A review of minibinder designs against an RnlA/LsoA domain protein

The target was a bacterial toxin RNase RnlA/LsoA DBD domain-containing protein from Candidatus Woesebacteria.

Target sequence: MAIHLGRKPWWNYLGDDLKEHLRLSSYLADKSTEWSKTFHDYSFIVFPAAKAYEGFLKKLFFDMGFITREEYFGKHFRIGKALNPDLEEKYREDGWVFAKMQEYCGRDLPERLWETWKKSRNRLFHWFPDEQNKVSHPEAVERLLMIVVAIDEVFGACKLDLKKRVQKNH

Starting minibinder: MSFMSDKDREYMMKALKLLLDAARKGEMDDAEARQKLKRKMKPAAKGNPELQKAVNELLDAMQRFADDADDD

A model of the two together, with the target as the first chain:
């Protein structure tokens, strides 16, 4: 299966580091079919794409004005809190962006972005020395595609002036 | 990355197995263990800079991902 990343209208929104992460995941997804009998866990396909997705979301929230420069460049901002629709209200600080995303992207898209985050990032970090956290090749490819589709949906559904602002900020 | 020799493919497979093993043992949370792994993998790709770059990008992605994994 081939993902035509360079043909995506959003491809040039990604910085070079994020592009290379997605390319690596796509390459490993394609080539791992030649290696499938050797691996029991294909989570390595998802890791670079999940990191690219994290970087994309953070950049998006900054460019939409939902997080500050200190949050964007700092090490304390957490997508897992900022985008979580189930975050307790007492913890919903200015960096909680779920409702803001609904305003600009429609009510349903931020939930799909959150689901993609959970499947691509949270579940991969709870690895233990047991086999319950192994990811099959089809599952890894599915998670890679979820990330690509999530980015497609942002650019298809959100009221984005970001393309104009990014072009102005050479 | 459009073409890999059999030798380059074998190196990538060994690198991926080492990375997965380290991740399952929790060694990606230890900066010293990550550096040892990076040094161990570096010499085998000396003749293929694109392969070395791909392995380094994977290590960096896994390291940063592990560093950011704690949801606390």
């Amino acid at each position: 299966m081939a993902i035509h990343l360079g043909r995506k209208p959003w491809w040039n929104y990604l910085g070079d580091d994020l592009k290379e992460h997605l390319r690596l995941s796509s390459y490993l997804a394609d080539k791992s079919t030649e290696w499938s009998k050797t691996f029991h866990d294909y989570s390595f396909i998802v890791f670079p794409a999940a990191k690219a997705y994290e970087g994309f979301l953070k950049k998006l929230f900054f460019d939409m004005g939902f997080i500050t420069r200190e949050e964007y460049f700092g090490k304390h901002f957490r997508i897992g809190k900022a985008l979580n629709p189930d975050l307790e209200e007492k913890y919903r600080e200015d960096g909680w962006v779920f409702a803001k995303m609904q305003e600009y992207c429609g009510r349903d898209l931020p939930e799909r972005l959150w689901e993609t985050w959970k499947k691509s990032r949270n579940r991969l970090f709870h690895w233990f020395p047991d086999e319950q956290n192994k990811v099959s090749h089809p599952e890894a490819v599915e998670r890679l595609l979820m990330i690509v589709v999530a980015i497609d949906e942002v650019f298809g559904a959100c009221k984005l002036d970001l393309k104009k602002r990014v072009q102005k900020n050479h | 990355m459009s073409f890999m020799s059999d030798k380059d493919r074998e190196y990538m497979m060994k690198a991926l197995k080492l990375l997965l093993d380290a991740a399952r043992k929790g060694e990606m949370d230890d900066a010293e263990a990550r550096q040892k792994l990076k040094r161990k993998m570096k010499p085998a790709a000396k003749g293929n800079p694109e392969l070395q770059k791909a392995v380094n990008e994977l290590l960096d992605a896994m390291q940063r991902f592990a560093d950011d994994a704690d949801d606390d």

All structures and binding changes here are a computational model's predictions, not observations.

The first design made the replacement Met13Lys in the binder's first helix, where methionine lay against target Trp35 and Phe39. Predicted binding strength grew, and this became the running best. Lysine kept both contacts and added target Thr38, probably because its long stem can cover aromatic rings while its charged tip stays in water.

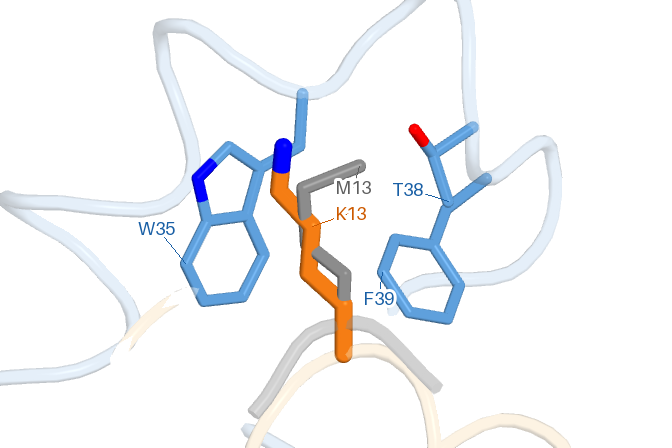
Met13Lys beside target Trp35, Thr38 and Phe39, with the old side chain gray, the new one orange and target residues blue. In every panel, a dashed line is a polar contact in that particular model; only those that persist from model to model count as bonds in the text.

Arg9Glu, in the same helix, replaced an arginine lying near the like charge of target Lys31. It improved predicted binding and was carried forward. Glutamate formed a salt bridge with Lys31 and both touched and hydrogen-bonded to target Trp35, so repulsion had apparently become attraction.

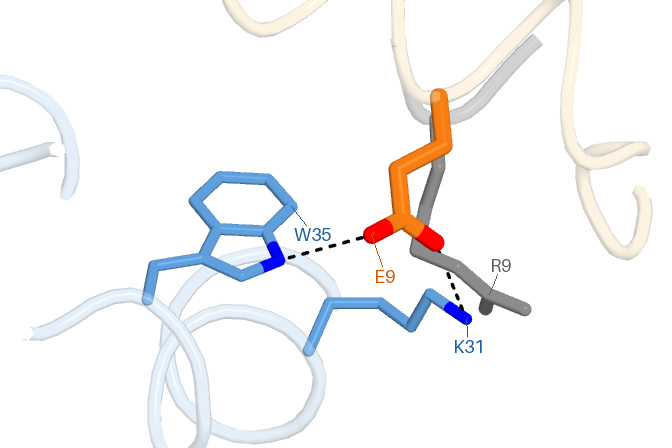
Arg9Glu with target Lys31 and Trp35.

Met12Phe/Asp70Ser changed a first-helix methionine resting on target Leu28 and a third-helix aspartate grazing target Lys81. The pair was expected to lower affinity and was dropped. Phenylalanine still touched only Leu28, serine had no lasting contact, and binder Arg24 lost target Trp127. Either replacement could have been responsible.

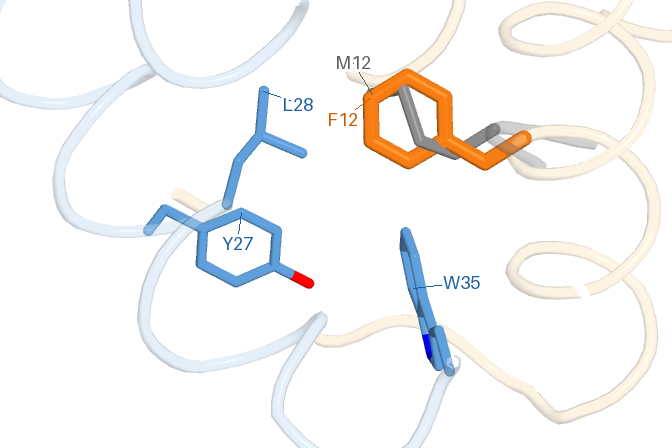
Met12Phe with target Tyr27, Leu28 and Trp35.

Glu9Val/Asp68Asn replaced the glutamate bonded to target Lys31 and Trp35 and a third-helix aspartate just reaching target Arg121. The model expected roughly unaltered binding, so the running best stood. Valine still touched Trp35 but lost the polar bonds, while asparagine hydrogen-bonded to target Glu54 and Arg78 and made a backbone hydrogen bond with Arg121. Loss and gain may have cancelled.

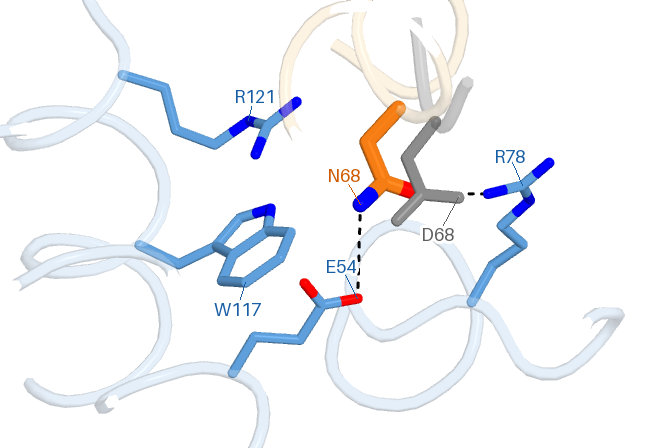
Asp68Asn with target Glu54, Arg78, Trp117 and Arg121.

Leu20Ile altered a first-helix leucine touching target Phe39, Asp41 and Phe44. The predicted verdict was unfavorable, and leucine stayed. Isoleucine kept only Phe39, suggesting that a side chain branching closer to the backbone reached less of the patch in this particular design.

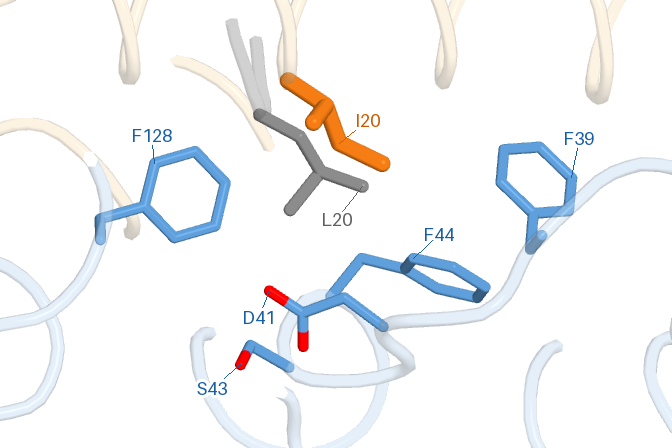
Leu20Ile with target Phe39, Asp41, Ser43, Phe44 and Phe128.

Leu16Phe/Ala66Glu replaced a first-helix leucine nestled against target Trp35, Phe39 and Phe44 and a third-helix alanine with no stable contact. Predicted recognition was far poorer than in the running best. The binder shifted, phenylalanine met target Ser43 and Phe44, and binder Lys17 and Leu20 left Phe39. Glutamate made no lasting contact. The ring may have been too bulky, though it was not tested alone.

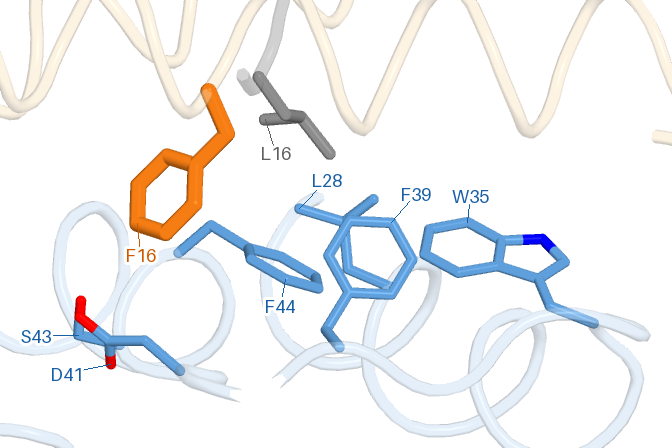
Leu16Phe with target Leu28, Trp35, Phe39, Asp41, Ser43 and Phe44.

Leu58Tyr changed a third-helix leucine seated against target Leu24, Leu28 and Pro48. Predicted binding strength shrank sharply, and the model could not place the binder reliably. Tyrosine was plausibly too large or too polar for this hydrophobic site.

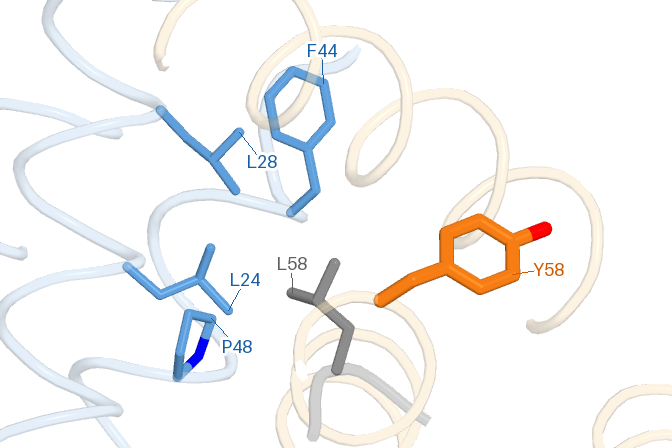
Leu58Tyr laid onto the earlier design's pose, with target Leu24, Leu28, Phe44 and Pro48.

Asp67Gln replaced a third-helix aspartate that only brushed target Arg78. It had essentially no effect on predicted binding and was not kept. Glutamine made no stable contact, while binder Asp71 and Asp72 formed salt bridges with target Arg78 and Arg121. Position 67 seemed peripheral.

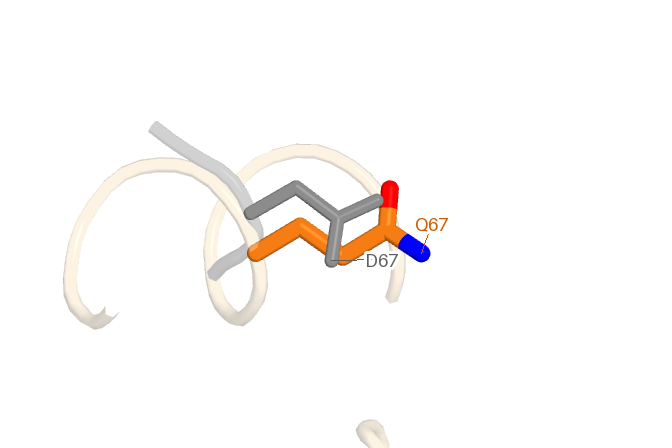
Asp67Gln, with no target residue close enough to be drawn.

Arg24Ile/Ala61Trp replaced a first-helix arginine touching target Trp127 and a third-helix alanine against target Phe47 and Lys51. The pair was expected to lower affinity greatly, and no reliable pose emerged. Tryptophan may not have fitted the alanine's space, but losing the arginine could also have mattered.

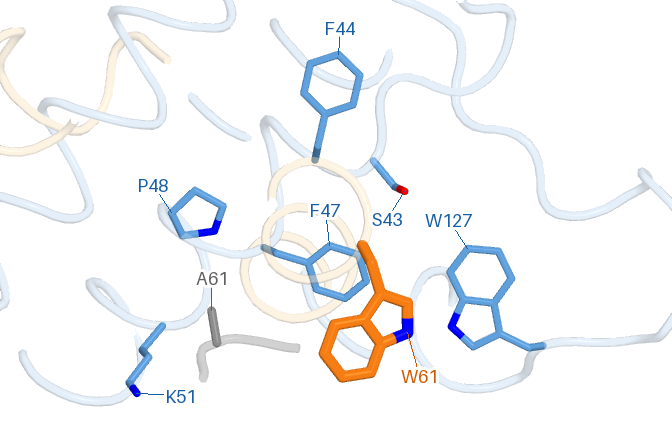
Ala61Trp laid onto the earlier design's pose, with target Ser43, Phe44, Phe47, Pro48, Lys51 and Trp127.

Phe3Met/Phe65Leu changed a phenylalanine in the binder's opening loop, skimming target Tyr27, and one in the third helix touching target Ala50, Lys51, Glu54, Trp117 and Phe125. The model expected improved binding, and this became the running best. Methionine made no stable contact, leucine settled against target Phe47, Ala50 and Phe125, and binder Ala23 and Met28 also reached Phe125. The smaller leucine may have allowed a closer fit, although neither replacement was isolated.

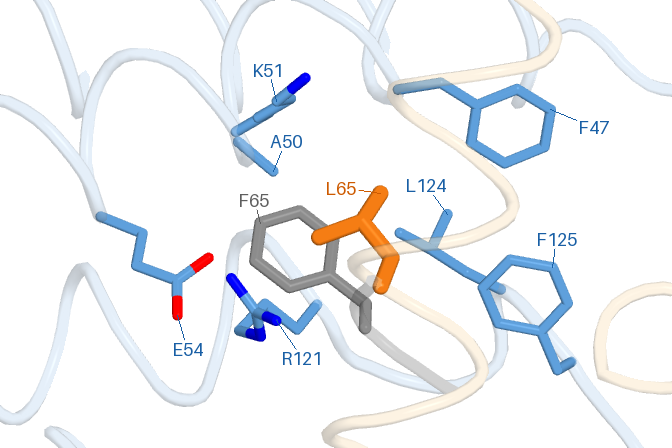
Phe65Leu with target Phe47, Ala50, Lys51, Glu54, Arg121, Leu124 and Phe125.

Asp68Lys reversed the charge of an aspartate that now formed salt bridges with target Arg78 and Arg121 and a backbone hydrogen bond with Arg78, despite lying near target Glu54. The predicted verdict was unfavorable. Lysine held no lasting contact, so losing the attraction to the arginines probably outweighed any relief from Glu54.

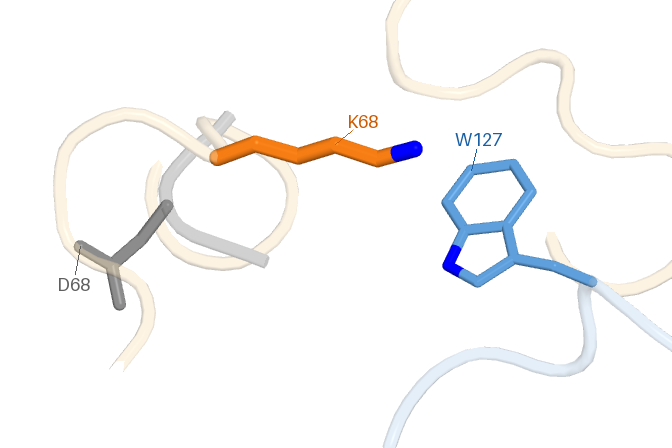
Asp68Lys with target Trp127, the old binder laid onto the new pose.

Ser2Pro/Asp68Lys combined that reversal with replacement of a loop serine making a backbone hydrogen bond with target Tyr27. Predicted recognition was poorer than in the running best. Proline, which has no backbone amide hydrogen, only grazed Tyr27, and lysine again found no partner. The reversal alone could account for the decline.

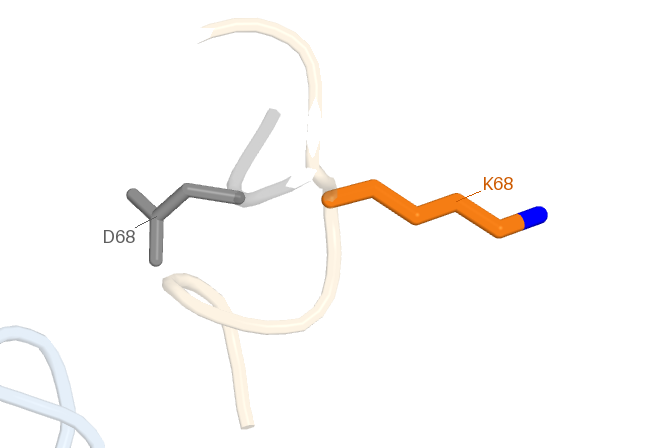
Asp68Lys, the old binder laid onto the new pose, with no target residue close enough to be drawn.

Met12Leu/Asp68Lys paired the reversal with a change to the methionine, now only lightly touching target Leu28 and Trp35. Predicted binding strength shrank. Leucine rested on Trp35, and this time lysine formed a salt bridge with target Glu54 and a backbone hydrogen bond with target Arg121. It also lay against the positive target Arg78, and the new bonds apparently did not make up for the aspartate's two bridges.

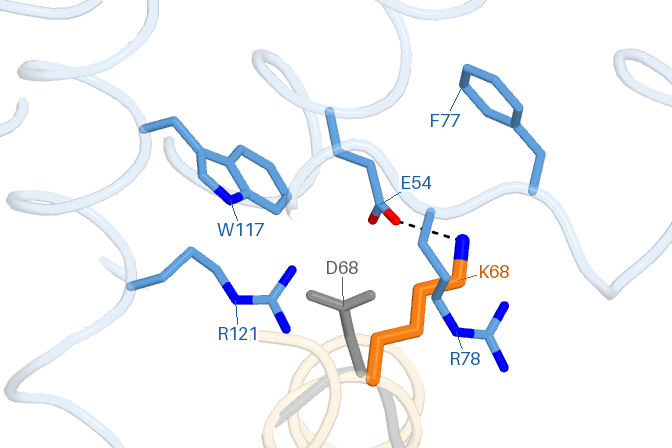
Asp68Lys with target Glu54, Phe77, Arg78, Trp117 and Arg121.

Arg64Ile/Ala66Ser changed two third-helix residues. The arginine touched target Lys51 and formed a salt bridge with target Glu54, near Arg78, while the alanine now touched target Phe125. The pair weakened predicted binding. The pose shifted, isoleucine merely brushed target Arg121, and serine lost Phe125. The missing bridge was a plausible cause, though not an isolated one.

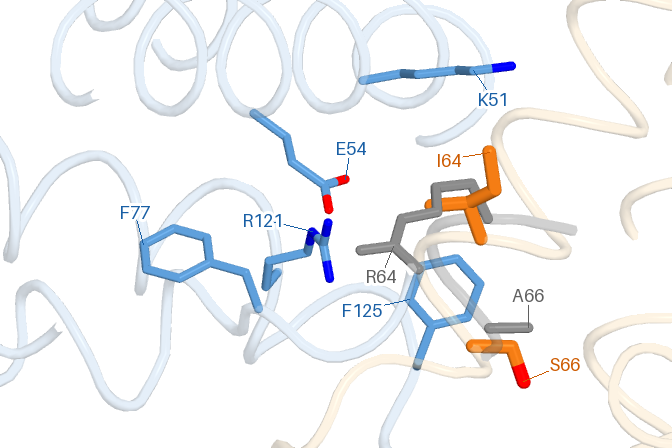
Arg64Ile/Ala66Ser with target Lys51, Glu54, Phe77, Arg121 and Phe125.

Lys53Phe replaced a third-helix lysine in marginal contact with target Glu20. It was expected to lower affinity greatly. Phenylalanine made no stable contact, and binder Met28 lost target Phe125. An exposed ring may suit this acidic edge poorly, but the contacts did not explain so large a drop.

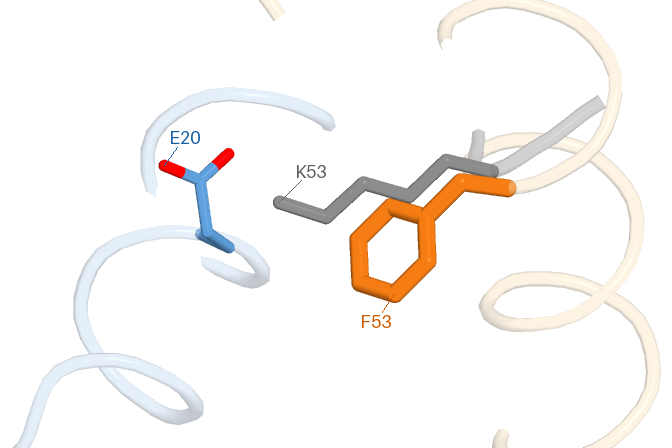
Lys53Phe with target Glu20.

Glu57Asp/Ala66Gly shortened a third-helix glutamate touching target His21, near the like charge of Glu20, and the alanine on target Phe125. The model expected about the same binding, and the running best stood. Aspartate kept both interactions, while the pose shifted and binder positions 23, 28 and 66 lost Phe125. Those peripheral contacts seemed dispensable here.

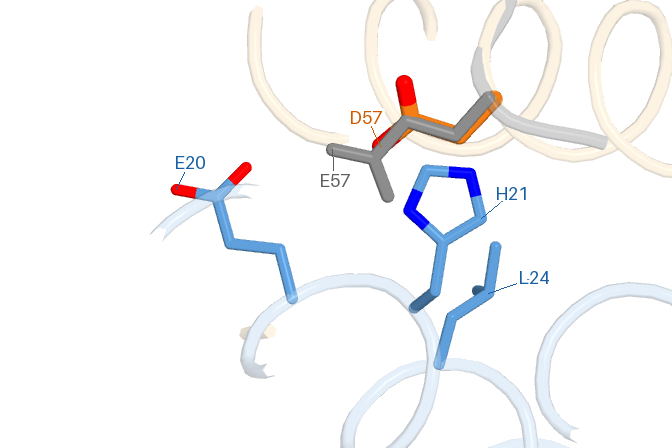
Glu57Asp with target Glu20, His21 and Leu24.

Leu20Ile/Met62Leu changed the leucine now touching target Phe39, Asp41, Phe44 and Phe47 and a third-helix methionine against target Phe47 and Phe125. The predicted verdict was favorable, and both were kept. Isoleucine held all but Phe47, Leu62 preserved the methionine's contacts, and binder Leu16 gained target Leu28. Since Leu20Ile alone had fared worse earlier, the gain may have come from Leu62, from the pairing, or from a fit altered by Phe3Met/Phe65Leu.

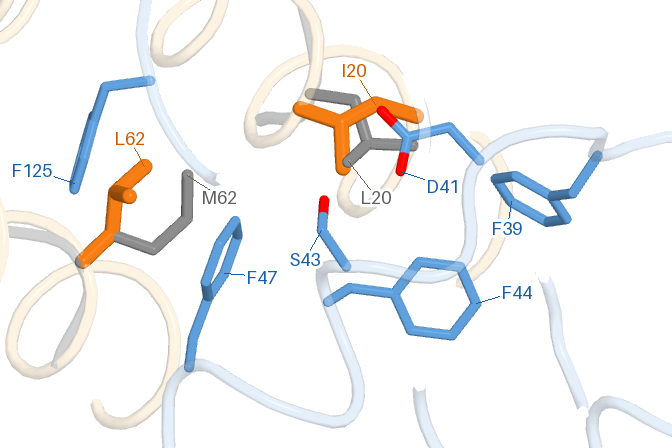
Leu20Ile/Met62Leu with target Phe39, Asp41, Ser43, Phe44, Phe47 and Phe125.

That design, carrying Phe3Met/Arg9Glu/Met13Lys/Leu20Ile/Met62Leu/Phe65Leu, was the overall best. It was predicted to bind far better than the starting design, with a confidently modelled interface.

Final sequence: MSMMSDKDEEYMKKALKLLIDAARKGEMDDAEARQKLKRKMKPAAKGNPELQKAVNELLDALQRLADDADDD

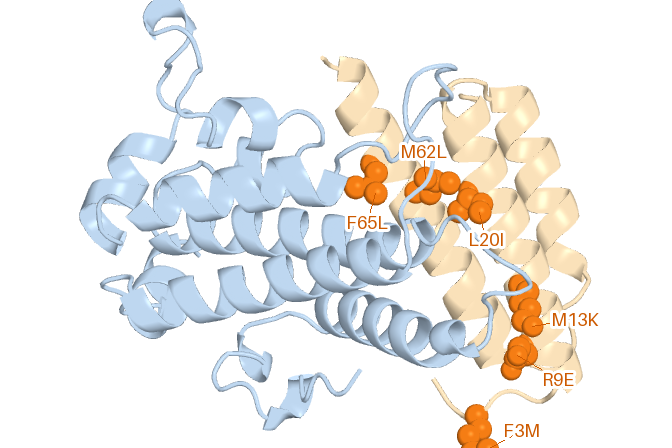
The whole final complex, with the target pale blue, the binder pale orange and side chains differing from the start as orange spheres.

The predictions favored two helices presenting medium-sized aliphatic side chains to the target's largely aromatic face. Binder Leu16 and Ile20 covered the patch around target Phe39 and Phe44, Leu58 met target Leu24, Leu28 and Pro48, and Leu62 and Leu65 covered target Phe47 and Phe125, with a small alanine at 61. The choice between leucine and isoleucine at 20 appeared to depend on the surrounding design.

Around this core, they favored binder glutamate at 9 for target Lys31 and Trp35, and lysine at 13 along target Trp35, Thr38 and Phe39. The best design also kept Arg24, bridging target Asp41 and hydrogen-bonding to the backbone of target Arg123, Leu124 and Asn133, along with Arg64 for target Glu54 and Asp68 for target Arg78 and Arg121. Binder position 67 looked tolerant, as did shortening at 57 and 66 together.

The predictions argued against positive charge at binder positions 9 and 68 and against added aromatic bulk. Every design that introduced an aromatic side chain fared worse, with direct evidence at 53 and 58 and only paired replacements at 12, 16 and 61.